The binder covers a patch of helices and loops that includes the C-terminal end of bovine cornifelin, a surface mixing acidic, basic and nonpolar side chains. All structures and binding outcomes here come from computation, with no experimental measurement behind them.

Target sequence: MSYPVTSQPQSASTCYQTQLSDWHTGLTDCCNDMPVCLCGTFAPLCLACRISDDFGECCCTPYLPGGLHSLRTGMRERYRIQGSIGKDWAALTFCLPCALCQMARELKIRE

Starting antibody Fv: VH: EVQLQQSGAELVKAGASVKLSCPASGLTDNSDATHWVKQRPEQGLEWIGRINTYIGKAKFDPKFQGKATITADTSSNTAYLQLSSLTSEDTAVYYCARKDGYNLAYWGQGTTLTVSS VL: DIQMTQSSSSFSVSLGDRVTITCKATEDINGELAWYQQKPGSAPRLLISGASTLQTGVPSRFSGSGSGKDYTLSITSLQTEDVATYYCQQTYDRLLTFGGGTKLEIK

Predicted starting complex, target first:
């Protein structure tokens, strides 16, 4: 009895269509939704909790170390949005209210 | 182009359950949410809830908690609305819809549910 | 929950009239409001997004305006095909809510 010892090259990538999309709104478009922009500025934890809940995660997730980064990256991967983990970090670190507002707007469109 | 072809009309006895389907085509890889809307005869539109077919997590208007269950099958890109313990108040047309941008732009034809005593 | 109120449930109108339908929210919704048209036996049709932006294929006689809590849909020079029920809907909150509807009828 012989086992088939042929290599198993996995060409699963040819079965996928990995087309990337983009955020529907820009990172700095916060002025387009002034109440959300103000909420993100003065109550970022409240906005983050709402985003997390709308995304299907626990409202507590944004309070965990790395939770917001995971949420933003997870959102990009779920909706096939182009970007990188480094850019997610930069957006959240240097432009937290704008990043939260962008994520909130994206969920309103995608959900 | 997004198309929603809802299941056909249903006649069901009071106290029973029914499951309505809303298969979608055209935008299956966008993970878009399917929304359900109720309209009783000669009455207005009531939003029931939505489900993101990729996530599988539903959100409901509180008034439908316990009455409605929304589920999805991601492999067929189909959303389902299950209504339990049917009463005459559940006699209505049920629409499914999907967004284009922020608004519900794509609507199914509606499924007429009639609950008989 | 944000509730939407359309103060008139119906209007009797004549062809060619200017018609204004109002919609009031219980909270400021920052222009995140849609208008839908529904004819008997058909699904609703999106007419206006963002309170004032007409959708493709919607005649220019339709217009929307408003801010804060108060919004209006206007139809100039009413046509026979405009006889329908009109609903407002807020899209500000994740729990979507519709107004009660305003039905236009020919006199």
């Amino acid at each position: 009895m012989s086992y088939p010892v042929t290599s198993q090259p996995q060409s699963a990538s040819t079965c996928y269509q990995t087309q990337l999309s983009d955020w529907h709104t820009g990172l700095t478009d916060c002025c387009n939704d002034m109440p959300v922009c103000l909420c993100g500025t003065f109550a970022p934890l409240c906005l983050a909790c709402r985003i997390s809940d709308d995304f299907g995660e626990c409202c507590c997730t944004p309070y965990l170390p790395g939770g917001l980064h995971s949420l933003r990256t997870g959102m990009r991967e779920r909706y096939r949005i182009q970007g990188s983990i480094g850019k997610d970090w930069a957006a959240l670190t240097f432009c937290l209210p704008c990043a939260l507002c962008q994520m909130a707007r994206e969920l309103k469109i995608r959900e | 182009e997004v198309q929603l072809q809802q299941s056909g009309a249903e006649l069901v006895k009071a106290g029973a359950s029914v499951k309505l389907s809303c298969p979608a085509s055209g935008l299956t890889d966008n993970s878009d949410a399917t929304h359900w809307v109720k309209q009783r005869p000669e009455q207005g539109l009531e939003w029931i809830g939505r489900i993101n077919t990729y996530i599988g997590k539903a959100k409901f208007d509180p008034k439908f908690q316990g009455k409605a269950t929304i589920t999805a099958d991601t492999s067929s890109n189909t959303a389902y609305l299950q209504l339990s313990s049917l009463t005459s108040e559940d006699t209505a047309v049920y629409y499914c819809a999907r967004k284009d941008g922020y608004n519900l732009a794509y609507w199914g034809q509606g499924t007429t549910l009639t609950v008989s005593s | 929950d944000i509730q939407m109120t359309q103060s008139s449930s119906s209007f009797s109108v004549s062809l060619g009239d200017r018609v204004t339908i109002t919609c009031k929210a219980t909270e400021d919704i920052n222009g995140e409001l849609a208008w839908y048209q529904q004819k008997p036996g058909s699904a609703p049709r999106l007419l206006i997004s963002g309170a004032s932006t007409l959708q493709t294929g919607v005649p220019s006689r339709f217009s929307g305006s408003g801010s804060g809590k108060d919004y209006t849909l206007s139809i100039t020079s009413l046509q026979t095909e405009d006889v329908a029920t009109y609903y407002c809907q807020q899209t500000y909150d994740r729990l979507l809510t519709f107004g009660g509807g305003t039905k236009l009828e020919i006199k």

The prefixes H: and L: mark the binder's heavy and light chains, each numbered sequentially. Residues without a prefix, such as H24 or L107, belong to the target. Each variant is built on the running best and compared with it.

Q: What happens when CDR-H1 changes A to Y at position H:33 and H to I at H:35?

A: Predicted affinity falls sharply. H:A33 packed against E111, and H:H35 hydrogen-bonded to its backbone. The variant has no reliable pose, but tyrosine may crowd this spot, and isoleucine cannot supply the side-chain bond.

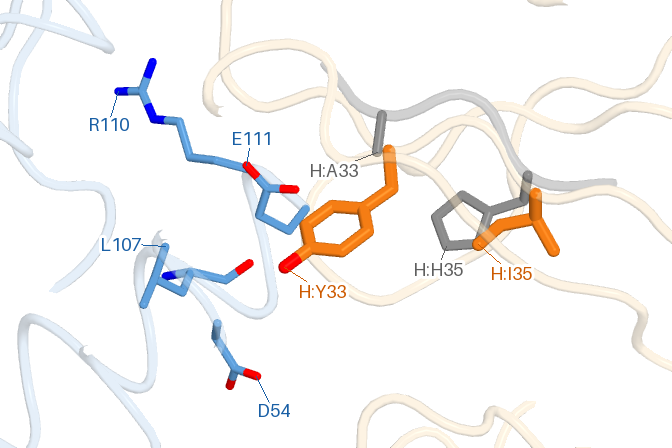
H:A33Y and H:H35I overlaid on the earlier pose near R110 and E111, with old side chains gray, new ones orange and target residues blue. Throughout, dashed lines are the polar contacts of just the one model drawn; the discussion ignores those that don't recur across predictions.

Q: What about S to N at H:31, with Y to R at H:102 in CDR-H3?

A: Predicted affinity holds about level. H:31 goes from grazing R110 to bonding with the R78 backbone. H:R102 keeps the tyrosine's contact with I109 but trades K108 for H24. The pose shifts and two hydrogen bonds to E111 disappear, perhaps cancelling the additions.

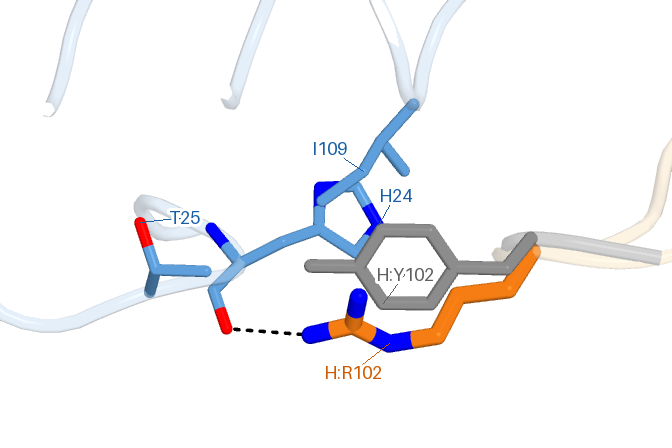
H:Y102R near H24, T25 and I109, with the old binder overlaid on the new pose.

Q: How does Y to F at H:102 fare with R to F at L:94 in CDR-L3?

A: There is no clear predicted gain or loss. In a shifted pose, H:F102 retains K108 and I109 and adds R105. L:94 exchanges salt bridges to D53 and D54 for broader packing on D54, L107, K108 and E111, suggesting that it needs no positive charge.

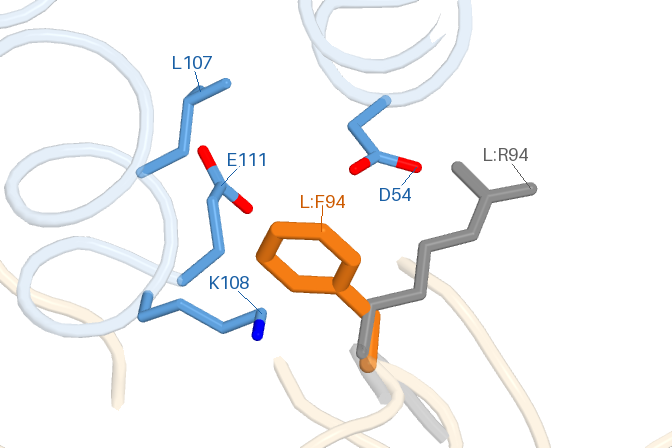
L:R94F among D54, L107, K108 and E111, with the old binder overlaid on the new pose.

Q: What follows from N to D at H:30 and D to Y at H:32?

A: Predicted affinity rises, and this variant becomes the running best. H:D32 only brushed R110, whereas tyrosine packs against H24, I109 and R110 and hydrogen-bonds to H24. Its neighbors H:S31 and H:A33 gain bonds to R110. H:30 loses its faint contacts with Y79 and R110, so the ring is the likelier contributor, though it is not tested alone.

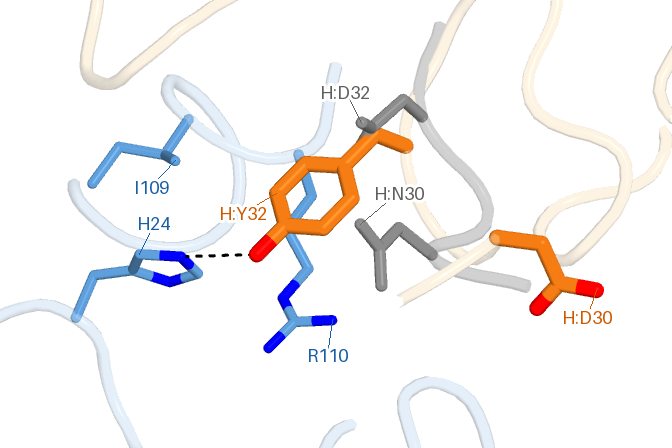
H:D32Y and H:N30D with H24, I109 and R110.

Q: What if CDR-L3 takes Y to E at L:92 and R to L at L:94?

A: The pair brings a predicted gain and is carried forward. L:E92 keeps the backbone bond to K108 and adds a backbone bond and salt bridge to the target's R50. L:L94 gives up the bridges to D53 and D54 but packs on D54, L107 and K108. Leucine plausibly suits the nonpolar parts of these side chains.

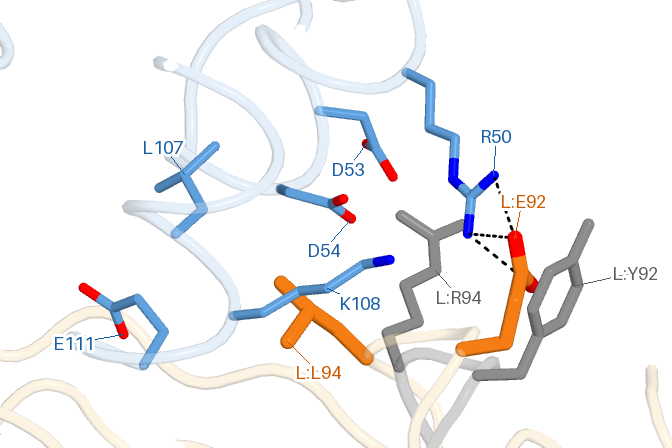
L:R94L and L:Y92E with target residues R50, D53, D54, L107 and K108.

Q: How does A to Y at H:33 do alongside N to Y at L:30 in CDR-L1?

A: This is a much poorer predicted binder. H:Y33 keeps alanine's packing on E111, bonds to it and reaches R110, but H:N52 loses its own bond to E111. L:Y30 rests on P35, as asparagine did. Either ring may be too bulky despite the contacts it makes.

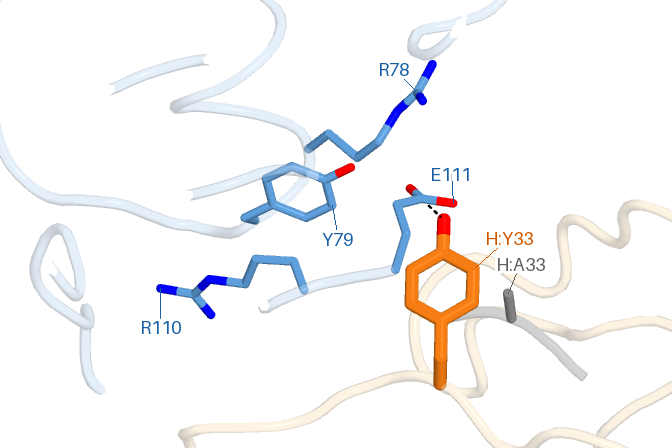
H:A33Y near R78, Y79, R110 and E111.

Q: And N to D at L:30, with T to Y at L:91?

A: Predicted affinity barely moves. L:30 leaves P35 and places a negative charge near D33, a potential repulsion with no evident net cost. L:91 only skims K108 with either side chain.

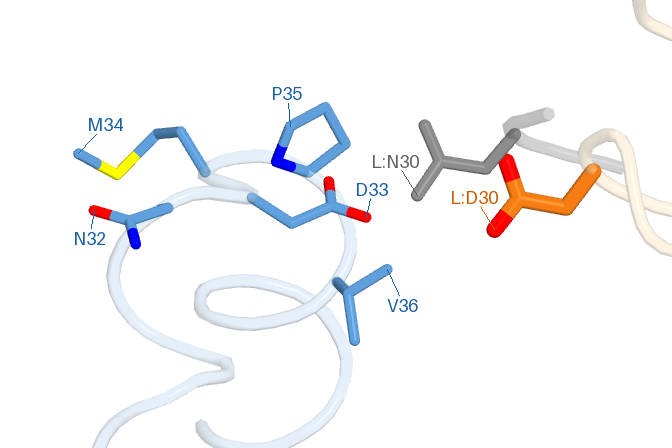
L:N30D near N32, D33 and P35.

Q: What comes of S to T at H:31 and Y to D at H:102?

A: Predicted affinity decreases. H:31, previously just brushing I109 and R110, packs on Y79 and R80 and bonds to R110. H:D102 forms a salt bridge with R105 and keeps K108 but loses I109. The new charge pair may not repay the lost packing.

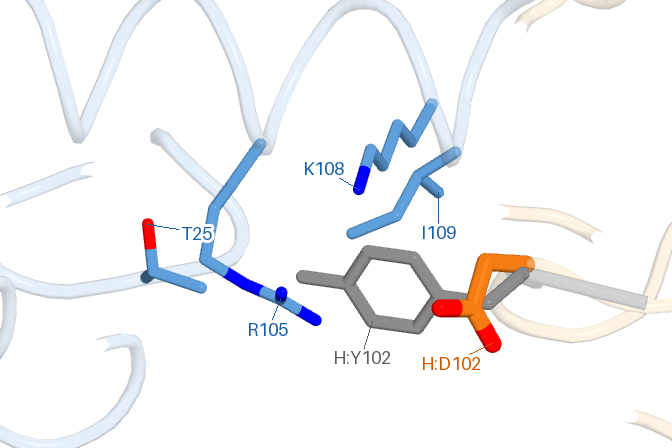
H:Y102D near R105, K108 and I109.

Q: What is the effect of D to E at H:29 with K to Q at H:99 in CDR-H3?

A: A large predicted loss results, with no dependable pose. H:D29 made a backbone bond to R110, while H:K99 bonded to the K108 backbone and packed on E111. Removing a positive charge beside the target's acidic terminus is a plausible cause, though the changes cannot be separated.

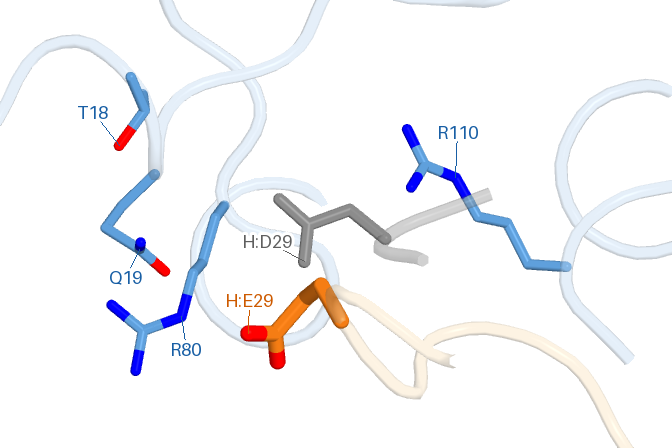
H:D29E overlaid on the earlier pose near Q19, R80 and R110.

Q: Now take R to M at H:50 in CDR-H2 and K to Y at H:99. What happens?

A: Predicted affinity drops steeply, and the pose is uncertain. H:R50 formed a salt bridge with E111, against which H:K99 also packed. Both replacements are neutral, probably leaving that glutamate poorly compensated.

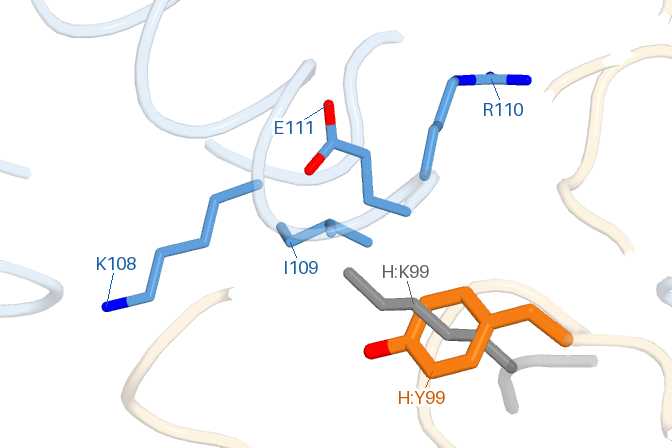
H:K99Y near K108, I109, R110 and E111.

Q: What do I to L at H:55 in CDR-H2 and T to I at L:91 do?

A: They leave predicted affinity essentially unchanged. Leucine lies against R78 as its isomer did, and L:91 still makes only glancing contact with K108.

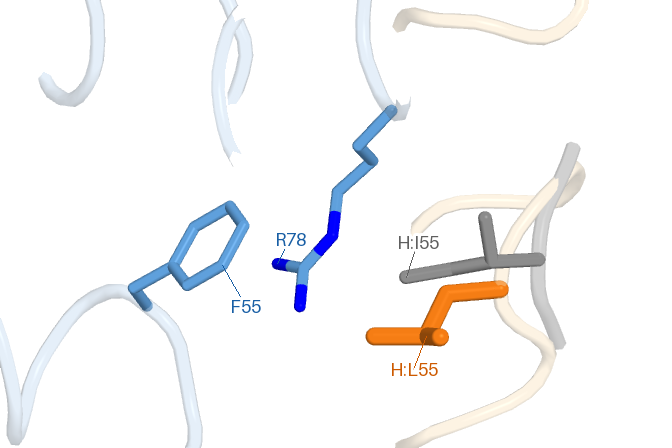
H:I55L near F55 and R78, with the old binder overlaid on the new pose.

Q: How about D to P at H:29 and Y to L at H:102?

A: The variant is a poorer predicted binder. Proline, which has no amide hydrogen, loses the backbone bond to R110. H:L102 preserves packing on K108 and I109 and adds R105, so the lost bond is the more visible explanation, although leucine may also fit less well than a ring.

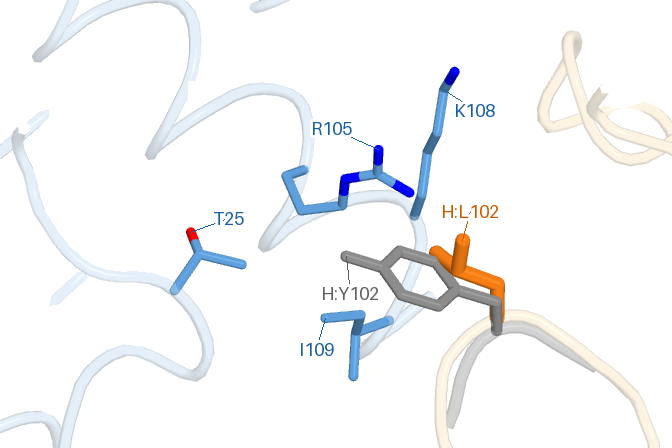
H:Y102L near R105, K108 and I109.

Q: What happens with N to G at L:30 and E to K at L:32?

A: Predicted affinity increases, making this the running best. L:E32 bridged to K108 but sat near the like-charged D33; lysine instead bonds to the N32 backbone. L:G30 largely withdraws from P35. L:E92 leaves the target's R50, packs on P35 and takes over the K108 bridge, though it now lies near D33. Less crowding and better charge balance may both help.

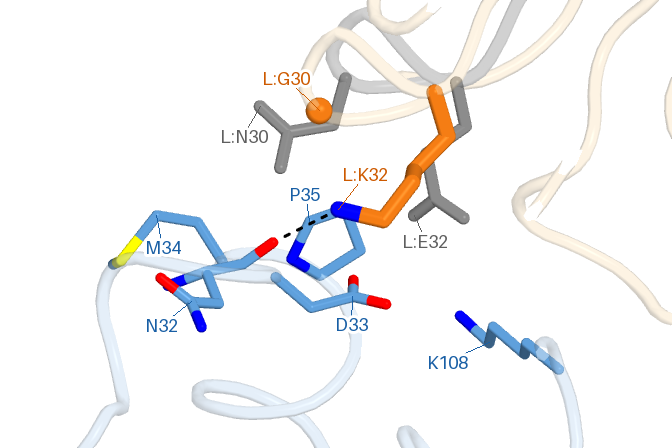
L:E32K and L:N30G with N32, D33, P35 and K108.

Q: What about Y to L at H:32 and T to E at L:91?

A: Predicted affinity falls a long way. In the running best, H:Y32 packs on Y79 and R110 and bonds to both backbones. Leucine loses the Y79 bond and the R110 packing, suggesting that the ring and hydroxyl matter. L:E91 stays at the fringe of K108, but its added charge could also cost something.

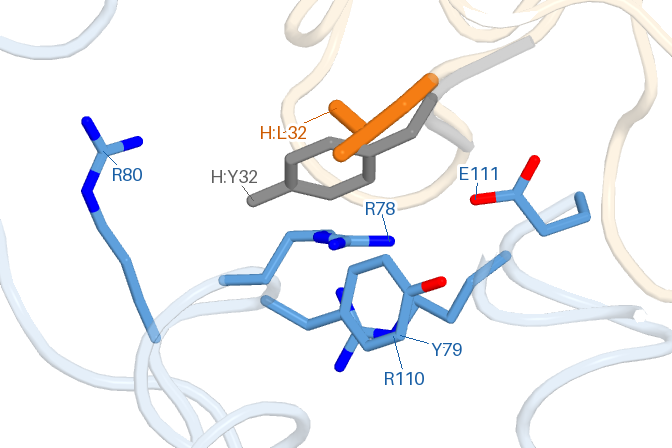
H:Y32L near R78, Y79, R110 and E111.

Q: How do R to Y at H:50 and G to P at L:30 turn out?

A: The predicted loss is large. H:Y50 packs on E111 and hydrogen-bonds to it, but arginine's salt bridge and its bond to the D54 backbone are gone. A neutral donor seems a weak substitute. L:P30 restores packing on P35, possibly at the price of stiffening the loop.

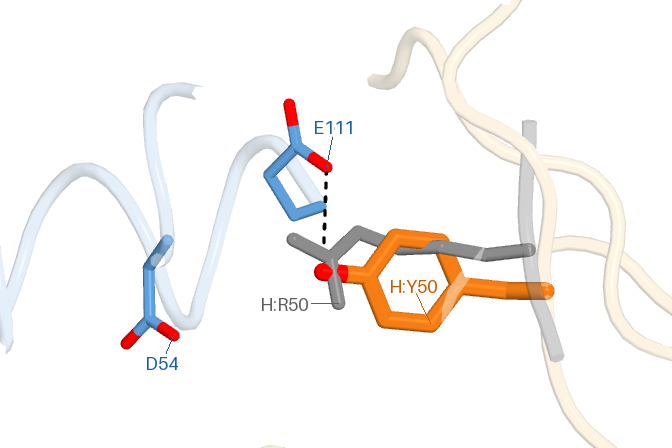
H:R50Y with D54 and E111.

Q: What results from S to V at H:31 and G to Y at L:30?

A: Predicted affinity decreases sharply. Valine packs on Y79 and R80, which serine did not, while H:Y32 moves from Y79 to H24 and H:D29 loses its R110 bond. L:Y30 adds packing on P35. Like threonine earlier, valine branches close to the backbone and may disturb CDR-H1, though neither is tested alone.

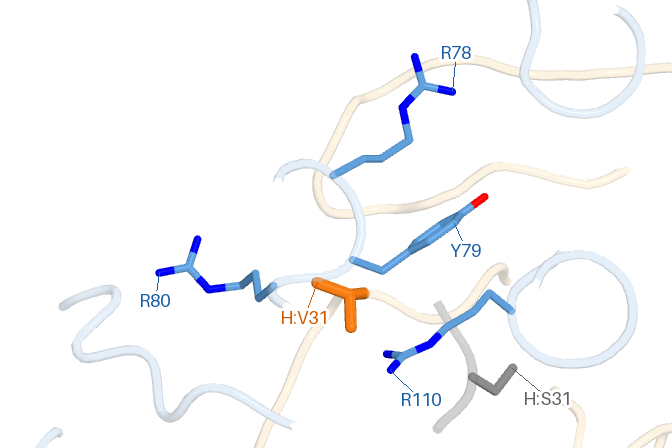
H:S31V near Y79, R80 and R110, with the old binder overlaid on the new pose.

Q: What if I to W at L:29 in CDR-L1 accompanies T to G at L:91?

A: Predicted affinity falls. L:I29 only grazed P35; tryptophan packs on K108 and makes a backbone bond to it. L:G91 loses its slight touch on K108, and L:E92 comes off P35. The two loops may be rearranging, but the contacts do not clearly explain the result.

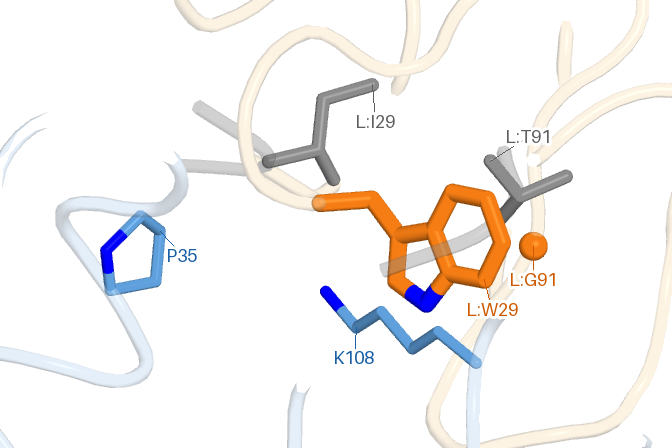
L:I29W and L:T91G with P35 and K108.

Q: What is the outcome of K to R at H:99 and E to K at L:92?

A: The variant is a far poorer predicted binder. H:R99 keeps lysine's contacts and adds packing on K108 and I109 and a bond to the E111 backbone. L:K92 keeps its backbone bond to K108 but loses the salt bridge and P35 packing. Placing a positive charge near K108 may be costly, as may arginine's bulk.

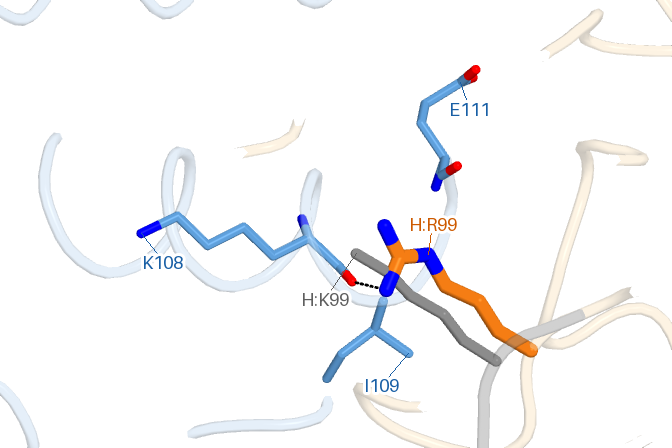
H:K99R with K108, I109 and E111.

The best design overall comes from the variant that introduces L:G30 and L:K32, and it also carries H:D30, H:Y32, L:E92 and L:L94. It has a confidently modelled interface and is a much better predicted binder than the start.

Final antibody Fv: VH: EVQLQQSGAELVKAGASVKLSCPASGLTDDSYATHWVKQRPEQGLEWIGRINTYIGKAKFDPKFQGKATITADTSSNTAYLQLSSLTSEDTAVYYCARKDGYNLAYWGQGTTLTVSS VL: DIQMTQSSSSFSVSLGDRVTITCKATEDIGGKLAWYQQKPGSAPRLLISGASTLQTGVPSRFSGSGSGKDYTLSITSLQTEDVATYYCQQTEDLLLTFGGGTKLEIK

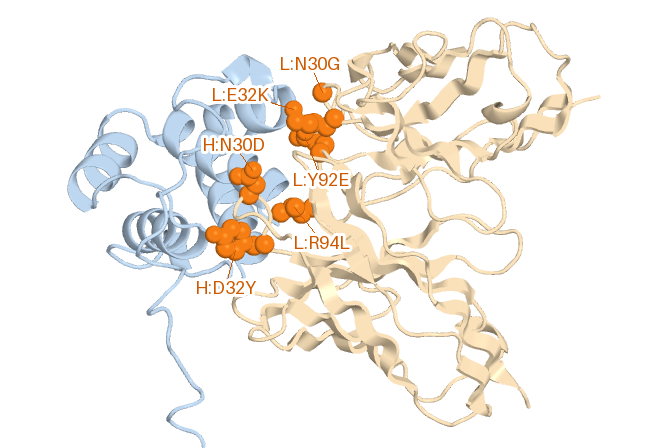
The final complex, with the target pale blue, the binder pale orange and side chains that differ from the start as orange spheres.

Because the changes come in pairs, preferences at single positions remain inferences. The predictions favor enclosing E111 with positive H:R50 and H:K99, hydrogen-bonding H:H35 and H:N52, and a small H:A33. Beside them, they favor tyrosine at H:32 against Y79 and R110, and an aromatic ring at H:102 over K108 and I109, although arginine there is tolerated in a shifted pose. In the light chain, they favor acidic L:E92 facing K108, nonpolar L:L94 on D54 and L107, and tiny L:G30 paired with L:K32 near N32 and D33.

They disfavor neutralizing H:50 or H:99, making L:92 positive, placing tyrosine at H:33 or L:30, and putting threonine or valine at H:31. Extra contacts alone do not secure a predicted gain when the charge pairs and hydrogen bonds around the target's C-terminal end are disturbed.